# Designing an antibody Fv against the cell envelope integrity protein TolA

Target, TolA from Enterobacteriaceae: MKYMALIITALALAGCAHKAPSSPKVSQSTDVAAYAAEFRNAVQAKIYDADMYAGNNCVLQISMQRDGKINDVTAQGGDPALCQAAIKAVQVAEIPAPPTDEIYNKVKNARLDFAL

Starting Fv, with heavy (HC) and light (LC) chains each numbered sequentially: VH: EVKLHQSGAELVNPGASVKISCKAPGYGLNSSNMEWVKQRPGHGLEWIGEIYPAIGLTNYNEKFKDKATFTADTSSNTAYMQLSSLTSDDSAVYYCAKLILEYWGQGTTVTVSS VL: DIELTQSPSSMYASLGERVTITCKASQDIHNFLNWFQQKPGKSPKTLIYHASKLADGVPSRFSGSGSGQDYSLIISSLEFEDMGIYYCLQSYDTPYTFGGGTKLELK

In silico complex, binder last:
């Protein structure tokens, strides 16, 4: 998990693990804005035919567990069709866990505006 | 020096709405959040919530989720808070702030007439 | 919500005196504790962030200490301009919450 710590220093390190991969689901983001962008991108990747919604938005209320699983998602306003698509996208998105309690506490009950 | 500049005082009728602006020149809203705080005599300071404009993220204190609505215009570096369905309990001074970054607006006094 | 109990609620102190104001959290807040000063008719001013870090432009007579649930603001030698109300704020978990305030008056 030292990938992001080496971004500034482009040193090649020998990889050594041939272990069967588990499901690593922890974000390497360093602040709330970076994590929220990662979350938003994961959800947007599951909104298909995005140009059908150009100029529209949907505000979602999200409840997240510490491991990144979504407890609940509801529309707070916006275009009904986009909101339906965005809710489905949240339900199937592969959302990594927040890396710290600080980031989790900021995003766990956030509202997100999906404007396309 | 970076200063948060808020819109002027408001005198409003019960049941009305008000929209407070907070301009953040320089550092701007594109890379950070804006937070909102309420102050009434006898009730201290209350955190209303925050907005991250560039990523479309908002957090509301549950107490204020049906009272306050945050928006922002990143091209003008201006954040907004709308207060709806005003009652006498909403008479207060409202601040915008970057609490971690040490900046506070000058405050906007809202007075809801009887 | 995380409660902050701030003590004392008010106090009188003399110029040059060492002043200590305390803030106790209802749970561990991992040093996400901030201190603010508010003078009459003015907006709050940040003094200390992350328990012990001095904000820019704040005189070095101000310091913060503590960890876990127990935090303190210290004024090493009180000056006339230090009169006002002091607040702690936890920024560990939303909603962020303030202490009840400490009114500091000169004797």
């Amino acid at each position: 998990m030292k990938y992001m710590a080496l971004i500034i220093t482009a040193l090649a390190l020998a990889g050594c693990a041939h272990k069967a991969p588990s499901s690593p689901k922890v974000s390497q983001s360093t602040d709330v804005a970076a994590y929220a962008a990662e979350f938003r991108n994961a959800v947007q990747a599951k909104i298909y035919d995005a140009d059908m919604y150009a100029g529209n938005n949907c505000v979602l209320q999200i409840s997240m567990q510490r491991d990144g699983k979504i407890n609940d998602v509801t529309a707070q306003g916006g275009d009904p069709a986009l909101c339906q698509a965005a809710i489905k996208a949240v339900q199937v998105a592969e959302i990594p866990a927040p890396p710290t309690d600080e980031i989790y506490n900021k995003v766990k009950n956030a509202r997100l505006d999906f404007a396309l | 020096e970076v200063k948060l500049h808020q819109s002027g005082a408001e005198l409003v009728n019960p049941g009305a709405s008000v929209k407070i602006s907070c301009k953040a020149p320089g550092y701007g809203l594109n890379s950070s959040n804006m937070e909102w705080v309420k102050q009434r005599p006898g009730h201290g300071l209350e955190w209303i919530g925050e907005i991250y404009p560039a990523i479309g993220l908002t957090n509301y204190n549950e107490k204020f989720k049906d009272k306050a609505t945050f928006t922002a215009d990143t091209s003008s570096n201006t954040a907004y808070m709308q207060l709806s369905s005003l009652t006498s309990d909403d008479s207060a001074v409202y601040y915008c702030a970057k609490l971690i970054l040490e900046y506070w607006g000058q405050g906007t006094t809202v007075t809801v007439s009887s | 919500d995380i409660e902050l109990t701030q003590s004392p609620s008010s106090m009188y102190a003399s110029l040059g005196e060492r002043v200590t104001i305390t803030c106790k959290a209802s749970q561990d807040i991992h040093n996400f504790l901030n201190w603010f000063q508010q003078k009459p008719g003015k907006s709050p001013k940040t003094l200390i962030y992350h328990a012990s870090k001095l904000a820019d432009g704040v005189p070095s007579r101000f310091s913060g200490s503590g960890s876990g649930q127990d935090y303190s603001l210290i004024i090493s030698s009180l000056e006339f301009e230090d009169m006002g109300i002091y607040y702690c704020l936890q920024s560990y978990d939303t909603p962020y919450t303030f202490g009840g305030g400490t009114k500091l008056e000169l004797k």

All structures and effects on binding described here are computed, not measured.

## Step 1: HC G28S / LC D93K

HC G28 has no stable contact with the target, while LC D93 rests against target N105 and forms a salt bridge with target K108. What happens with serine and lysine in their places?

Result: The variant is less likely to bind, by the model, and the starting design remains the running best. No reliable pose emerges. A lysine facing target K108 could turn attraction into repulsion, although the two replacements are not tested apart.

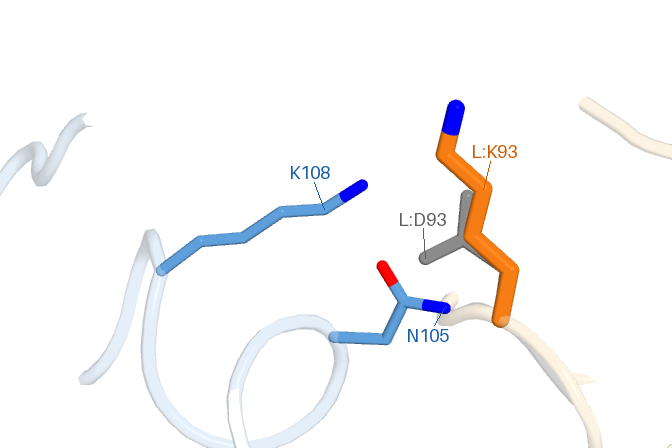
LC D93K overlaid on the earlier pose, with the old side chain in gray, the new one in orange, and target N105 and K108 in blue. These views use one predicted model apiece and draw its polar contacts as dashes; the text goes by what most predictions agree on, which may be fewer bonds.

## Step 2: HC T58N

The backbone of HC T58 hydrogen-bonds to the backbone of target R111. Does a change of side chain matter here?

Result: By the model, binding becomes less likely, so threonine stays. The complex cannot be placed with confidence. Asparagine offers the same backbone groups, which suggests that its longer side chain or its conformational preferences disturb the pairing.

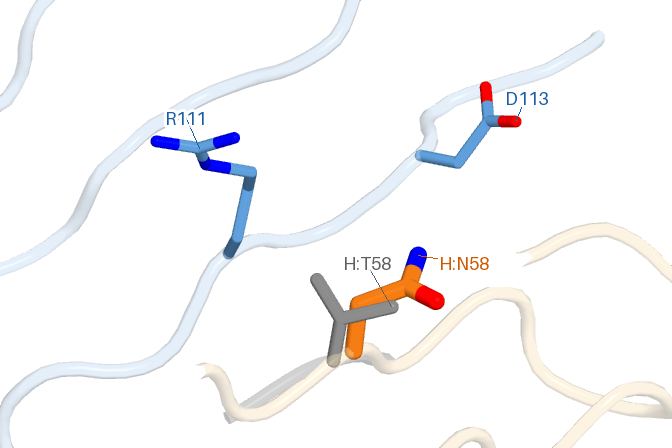
HC T58N beside target R111 and D113.

## Step 3: LC F32L / LC Y92F

LC F32 lies against target E102. LC Y92 touches and hydrogen-bonds to target D101, and makes a backbone hydrogen bond to target N105. How do leucine and phenylalanine compare?

Result: The model rates this pair less likely to bind, and it is dropped. With no dependable pose, the cause is uncertain. Losing the ring at LC 32, the hydroxyl at LC 92, or both may spoil the fit to this acidic patch.

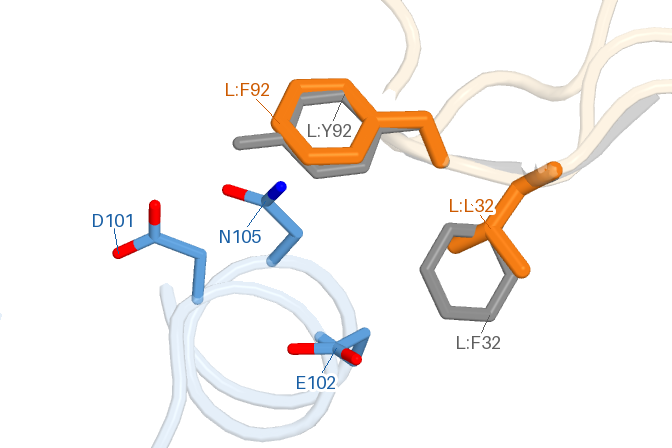
LC F32L and Y92F on the earlier pose, with target D101, E102 and N105.

## Step 4: HC I55F / HC L57M / HC T58S

In CDR-H2, HC I55 sits against target A33 and A36, with a backbone hydrogen bond to target R40. HC L57 contacts target A110 and L112, and HC T58 pairs with the backbone of target R111. What follows from replacing all three?

Result: The running best stands, since the variant is less likely to bind in the model and finds no clear pose. Phenylalanine may be too bulky against the target helix, or flexible methionine may fit the strand poorly. No single replacement can be blamed.

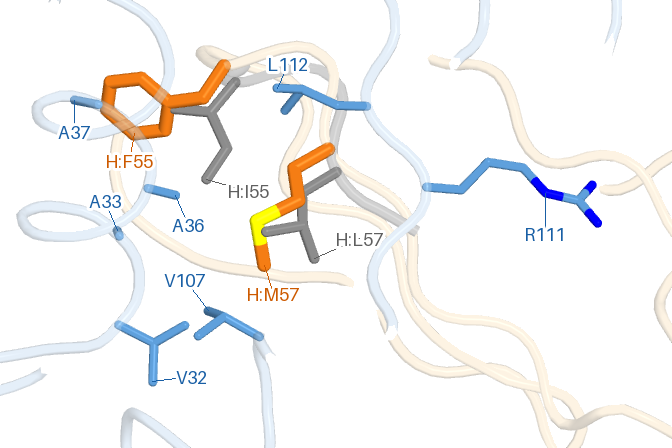
HC I55F and L57M among target V32, A33, A36, A37, V107, R111 and L112.

## Step 5: HC S31D / HC S32A / LC N34F

HC S31 and S32 in CDR-H1 and LC N34 in CDR-L1 make no lasting contact with TolA. What does replacing them do?

Result: This design is more likely to bind, by the model, and becomes the running best with all three replacements. None of the new residues steadily touches the target, and HC E50 loses its packing and salt bridge with target K106. The contacts do not explain the gain.

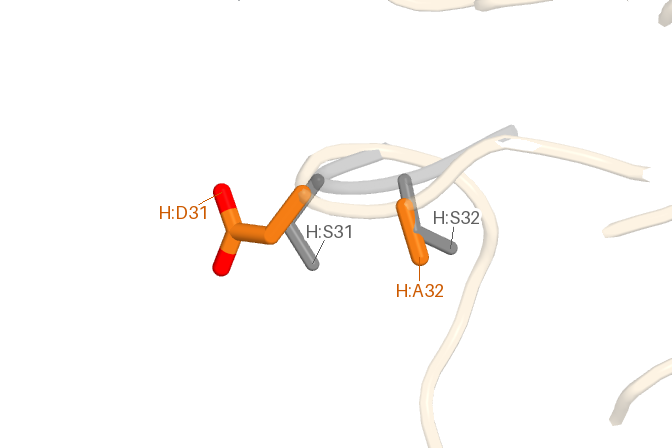
HC S31D and S32A, with no target residue near enough to draw.

## Step 6: HC N30L

HC N30, also in CDR-H1, has no regular partner on the target. How does a nonpolar leucine fare there?

Result: Binding is about as likely as before, by the model, and asparagine is retained. Leucine finds no partner either. Elsewhere, LC T94 loses its hydrogen bond to the backbone of target N105, at little apparent cost.

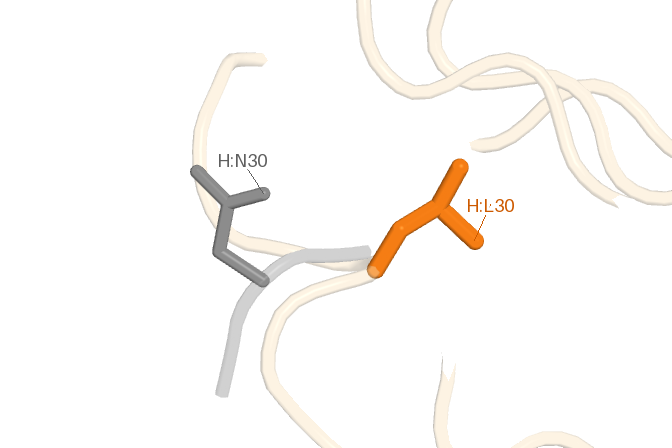
HC N30L, with the old binder overlaid on the new pose and no target residue in drawing range.

## Step 7: HC I55E / LC F32Y / LC Y96F

HC I55 contacts target A33 and A36, LC F32 touches target E102, and LC Y96 hydrogen-bonds to target K106. What comes of adding a charge at the first, adding a hydroxyl at the second and removing one at the third?

Result: The model finds the variant far less likely to bind, and nothing is kept. Its pose is unresolved. Burying glutamate against two alanines and losing the bond to target K106 are both plausible costs, but this step cannot separate the replacements.

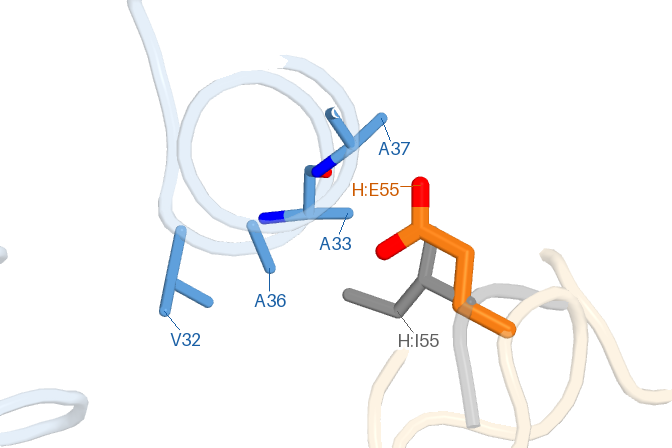
HC I55E on the earlier pose, facing target V32, A33, A36 and A37.

## Step 8: HC Y52H

HC Y52 in CDR-H2 leans on target V32. How does histidine, a smaller and more polar ring, serve there?

Result: With histidine the design is far less likely to bind, by the model, so tyrosine remains. There is no trustworthy pose to inspect. Histidine may lack the reach and shape that tyrosine brings to this site.

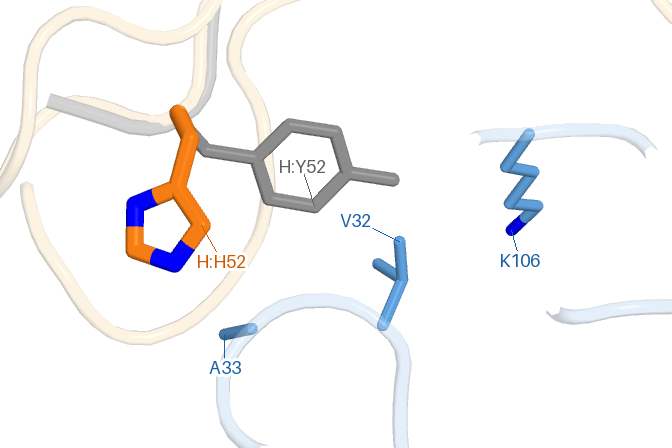
HC Y52H on the earlier pose, near target V32, A33 and K106.

## Step 9: HC Y52F

Phenylalanine keeps the ring that HC Y52 sets against target V32 and omits only the hydroxyl. What difference does that make?

Result: Modelled binding is again far less likely, with no settled pose, and the replacement is discarded. The hydroxyl therefore seems to matter. HC Y52 hydrogen-bonds to target K106 in the starting design, but that bond is not seen in the running best, so the hydroxyl's role is unclear.

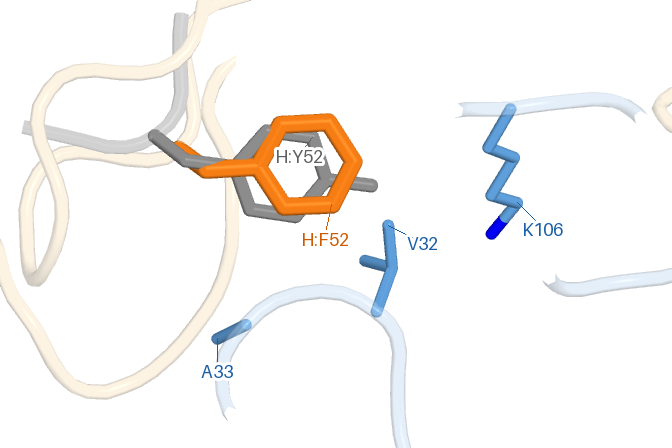
HC Y52F on the earlier pose, near target V32, A33 and K106.

## Step 10: HC Y52F / HC N59L / LC D93G

HC Y52 touches target V32. HC N59 hydrogen-bonds to the backbone of target K106 and contacts target A110, while LC D93 engages target N105 and K108. How does this combination fare?

Result: The running best is unchanged, as the model judges the trio far less likely to bind and cannot place it reliably. Step 9 shows that HC Y52F suffices for a large drop. The other replacements remove polar groups used at the interface, but their share is unknown.

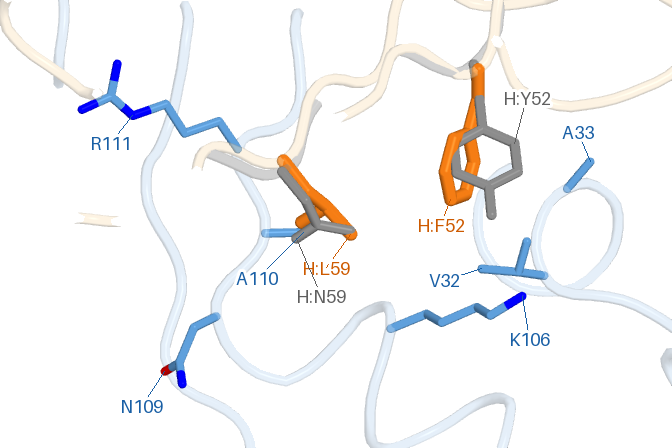
HC Y52F and N59L on the earlier pose, with target V32, A33, K106, N109, A110 and R111.

## Step 11: HC T58S

HC T58 still pairs backbone to backbone with target R111. What does serine, one methyl group smaller, do on its own?

Result: Serine makes binding more likely, by the model, and joins the running best. The pairing with target R111 persists, and LC S91 gains a backbone hydrogen bond to target K106. Given asparagine's outcome, a small side chain may let the backbones settle together more easily. The setback in step 4 probably involves the other replacements, though the background differs.

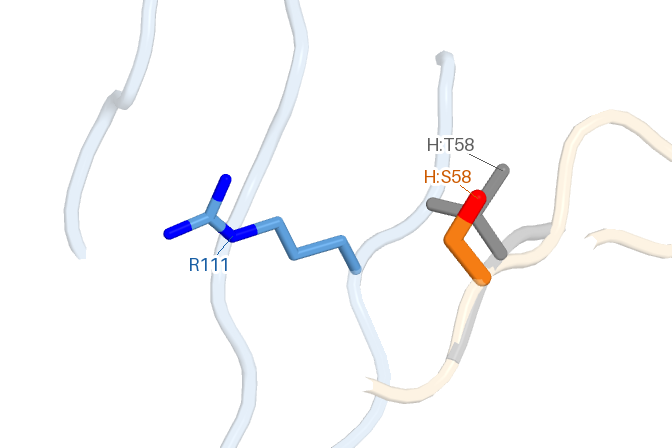
HC T58S beside target R111.

## Step 12: LC F32R

LC F32 presents an uncharged ring to the acidic target E102. What happens when arginine takes its place?

Result: The design is more likely to bind, by the model, and arginine is carried forward. It keeps the packing against target E102 and adds a salt bridge to it. The likely advantage is a side chain long enough to preserve contact while supplying the opposite charge, which leucine and tyrosine lack.

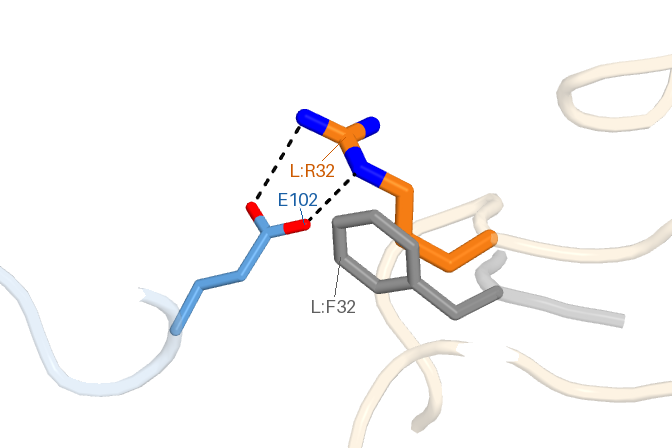
LC F32R beside target E102.

## Step 13: HC I55K / LC D93H

HC I55 covers target A33 and A36 and bonds through its backbone to target R40. LC D93 touches target N105 and pairs with the charge of target K108. How do lysine and histidine suit these sites?

Result: By the model, the variant is far less likely to bind, and both replacements are set aside. No convincing pose appears. Lysine would bring a positive charge to a nonpolar patch near target R40, and histidine would give up the salt bridge. Either could contribute.

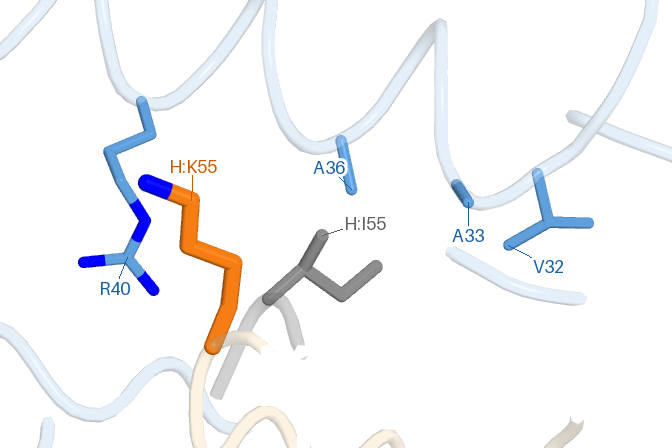
HC I55K on the earlier pose, with target V32, A33, A36 and R40.

## Step 14: HC Y52V

HC Y52 continues to rest on target V32. What is the effect of a compact, nonpolar valine here?

Result: Valine leaves the design far less likely to bind in the model, without a well-defined pose, and tyrosine is kept. Taken with histidine and phenylalanine, this suggests that the site needs both the ring and its hydroxyl.

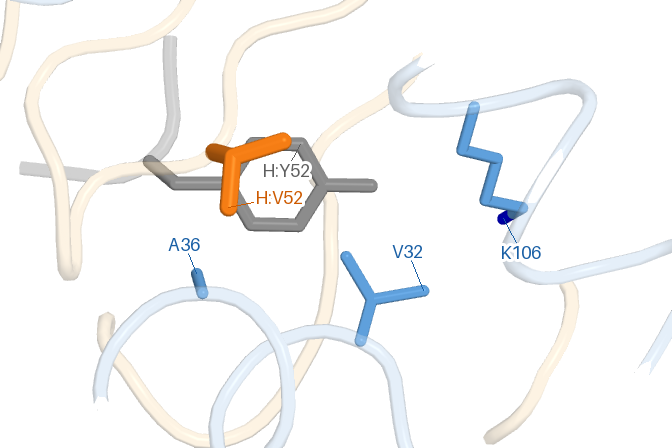
HC Y52V with target V32, A36 and K106.

## Step 15: HC G56L

HC G56 in CDR-H2 shares a backbone hydrogen bond with the backbone of target D113. What happens when this glycine acquires a side chain?

Result: The model rates the leucine variant more likely to bind, making it the running best. Leucine preserves the hydrogen bond and also packs against target D113. Elsewhere, HC Y52 gains contact with target S29, HC I100 meets target K25, and HC E102 forms a salt bridge with that same lysine. The benefit may come from both local packing and a shift that engages CDR-H3.

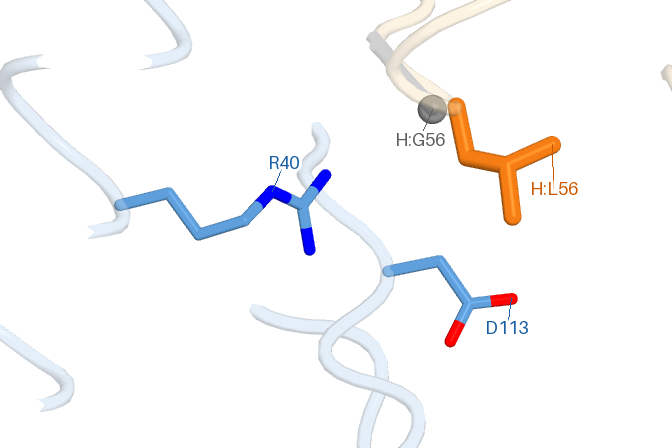
HC G56L near target R40 and D113, with the old binder overlaid on the new pose.

## Step 16: HC G28R / LC H30R

Neither HC G28 in CDR-H1 nor LC H30 in CDR-L1 consistently touches TolA. What does an arginine at each position bring?

Result: Binding is far less likely, by the model, and neither is adopted. LC R30 forms a salt bridge with target D101, while HC R28 finds no steady partner. HC E50 and Y52 regain their interactions with target K106, but LC S91 loses its bond to that lysine and LC Y96 its packing. LC R32 also stops packing against target E102. The new salt bridge apparently cannot offset the other changes.

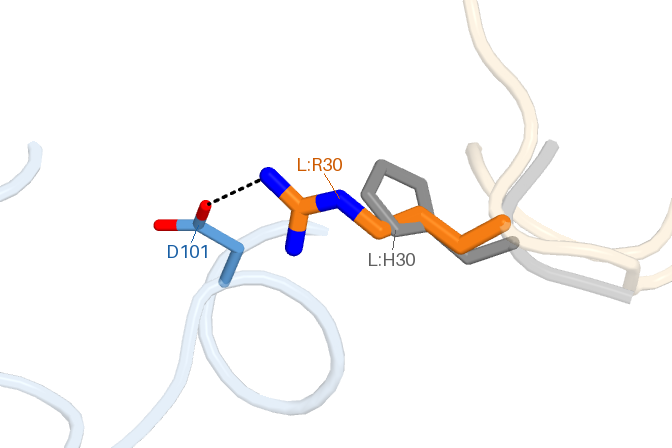
LC H30R beside target D101.

## Step 17: HC G28R

HC G28 has no stable target contact. How does its replacement by arginine fare with LC H30 left in place?

Result: This variant too is far less likely to bind, by the model, so glycine stays. HC R28 still has no steady partner, yet the same LC contacts disappear as HC E50 and Y52 bond to target K106. HC G28R is thus enough to reproduce much of step 16. Its effect seems indirect, perhaps because glycine permits a loop shape that other residues resist.

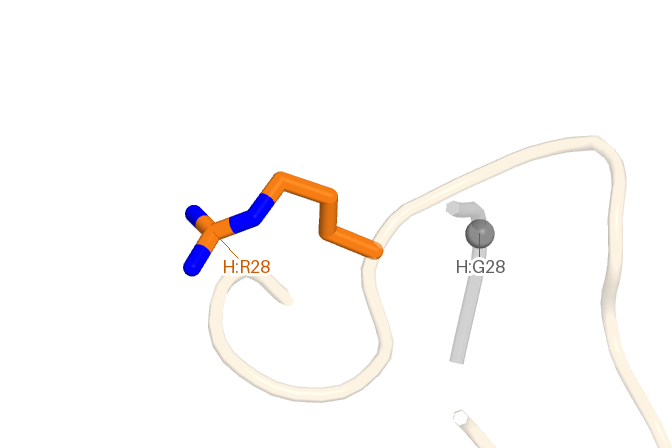
HC G28R, with no target residue close enough to show.

## Step 18: HC A54D / HC I55V

HC A54 has no persistent target contact. Its neighbor HC I55 lies on target A33 and A36 and makes a backbone hydrogen bond to target R40. How do aspartate and valine compare?

Result: Together they make the design more likely to bind, by the model, and both enter the running best. Valine keeps the contacts of isoleucine, while aspartate only grazes target A33. A smaller nonpolar group may fit the alanines more comfortably, but neither replacement is isolated and the contacts offer no clear explanation.

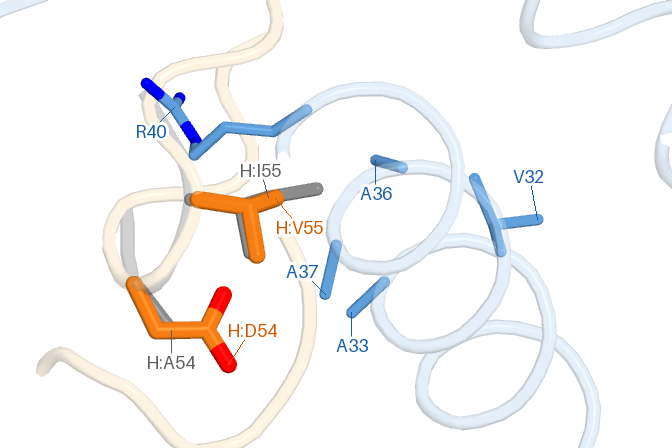
HC A54D and I55V with target V32, A33, A36, A37 and R40.

## The overall best design

Final sequence: VH: EVKLHQSGAELVNPGASVKISCKAPGYGLNDANMEWVKQRPGHGLEWIGEIYPDVLLSNYNEKFKDKATFTADTSSNTAYMQLSSLTSDDSAVYYCAKLILEYWGQGTTVTVSS VL: DIELTQSPSSMYASLGERVTITCKASQDIHNRLFWFQQKPGKSPKTLIYHASKLADGVPSRFSGSGSGQDYSLIISSLEFEDMGIYYCLQSYDTPYTFGGGTKLELK

This design carries HC S31D/S32A/A54D/I55V/G56L/T58S and LC F32R/N34F. By the model, it is far more likely to bind than the starting design, and its interface is predicted with confidence.

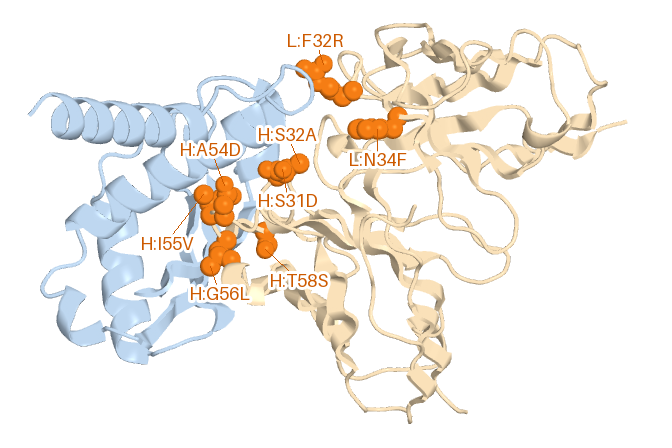
The final complex, with TolA in pale blue, the binder in pale orange and side chains that differ from the start as orange spheres.

## What TolA wants from a binder

The predictions favor a CDR-H2 that spans a target helix and strand. Against the helix, they prefer tyrosine at HC 52, touching target S29 and V32, and a modest nonpolar residue such as valine at HC 55, over target A33 and A36. Along the strand, HC 56 and 58 pair with the backbones of target D113 and R111, with leucine and serine the preferred residues. HC L57 bridges helix and strand, HC N59 bonds to the backbone of target K106, and HC Y60 lies against target R111.

Around this core, the predictions favor complementary charges: LC R32 with target E102, LC D93 with target K108, and HC E102 with target K25. CDR-L3 also holds target N105 and K106 through packing and hydrogen bonds, while HC I100, HC L101 and LC Y49 cover the target loop at K25 and V26.

The clearest things to avoid, by the model, are replacing HC Y52, asparagine at HC 58 and arginine at HC 28. Bulk or charge at HC 55 and loss of the acid at LC 93 also look unfavorable, though they are tested only in combinations. Residues with no target contact can move the prediction either way, so a new salt bridge should be weighed against what changes across the whole interface.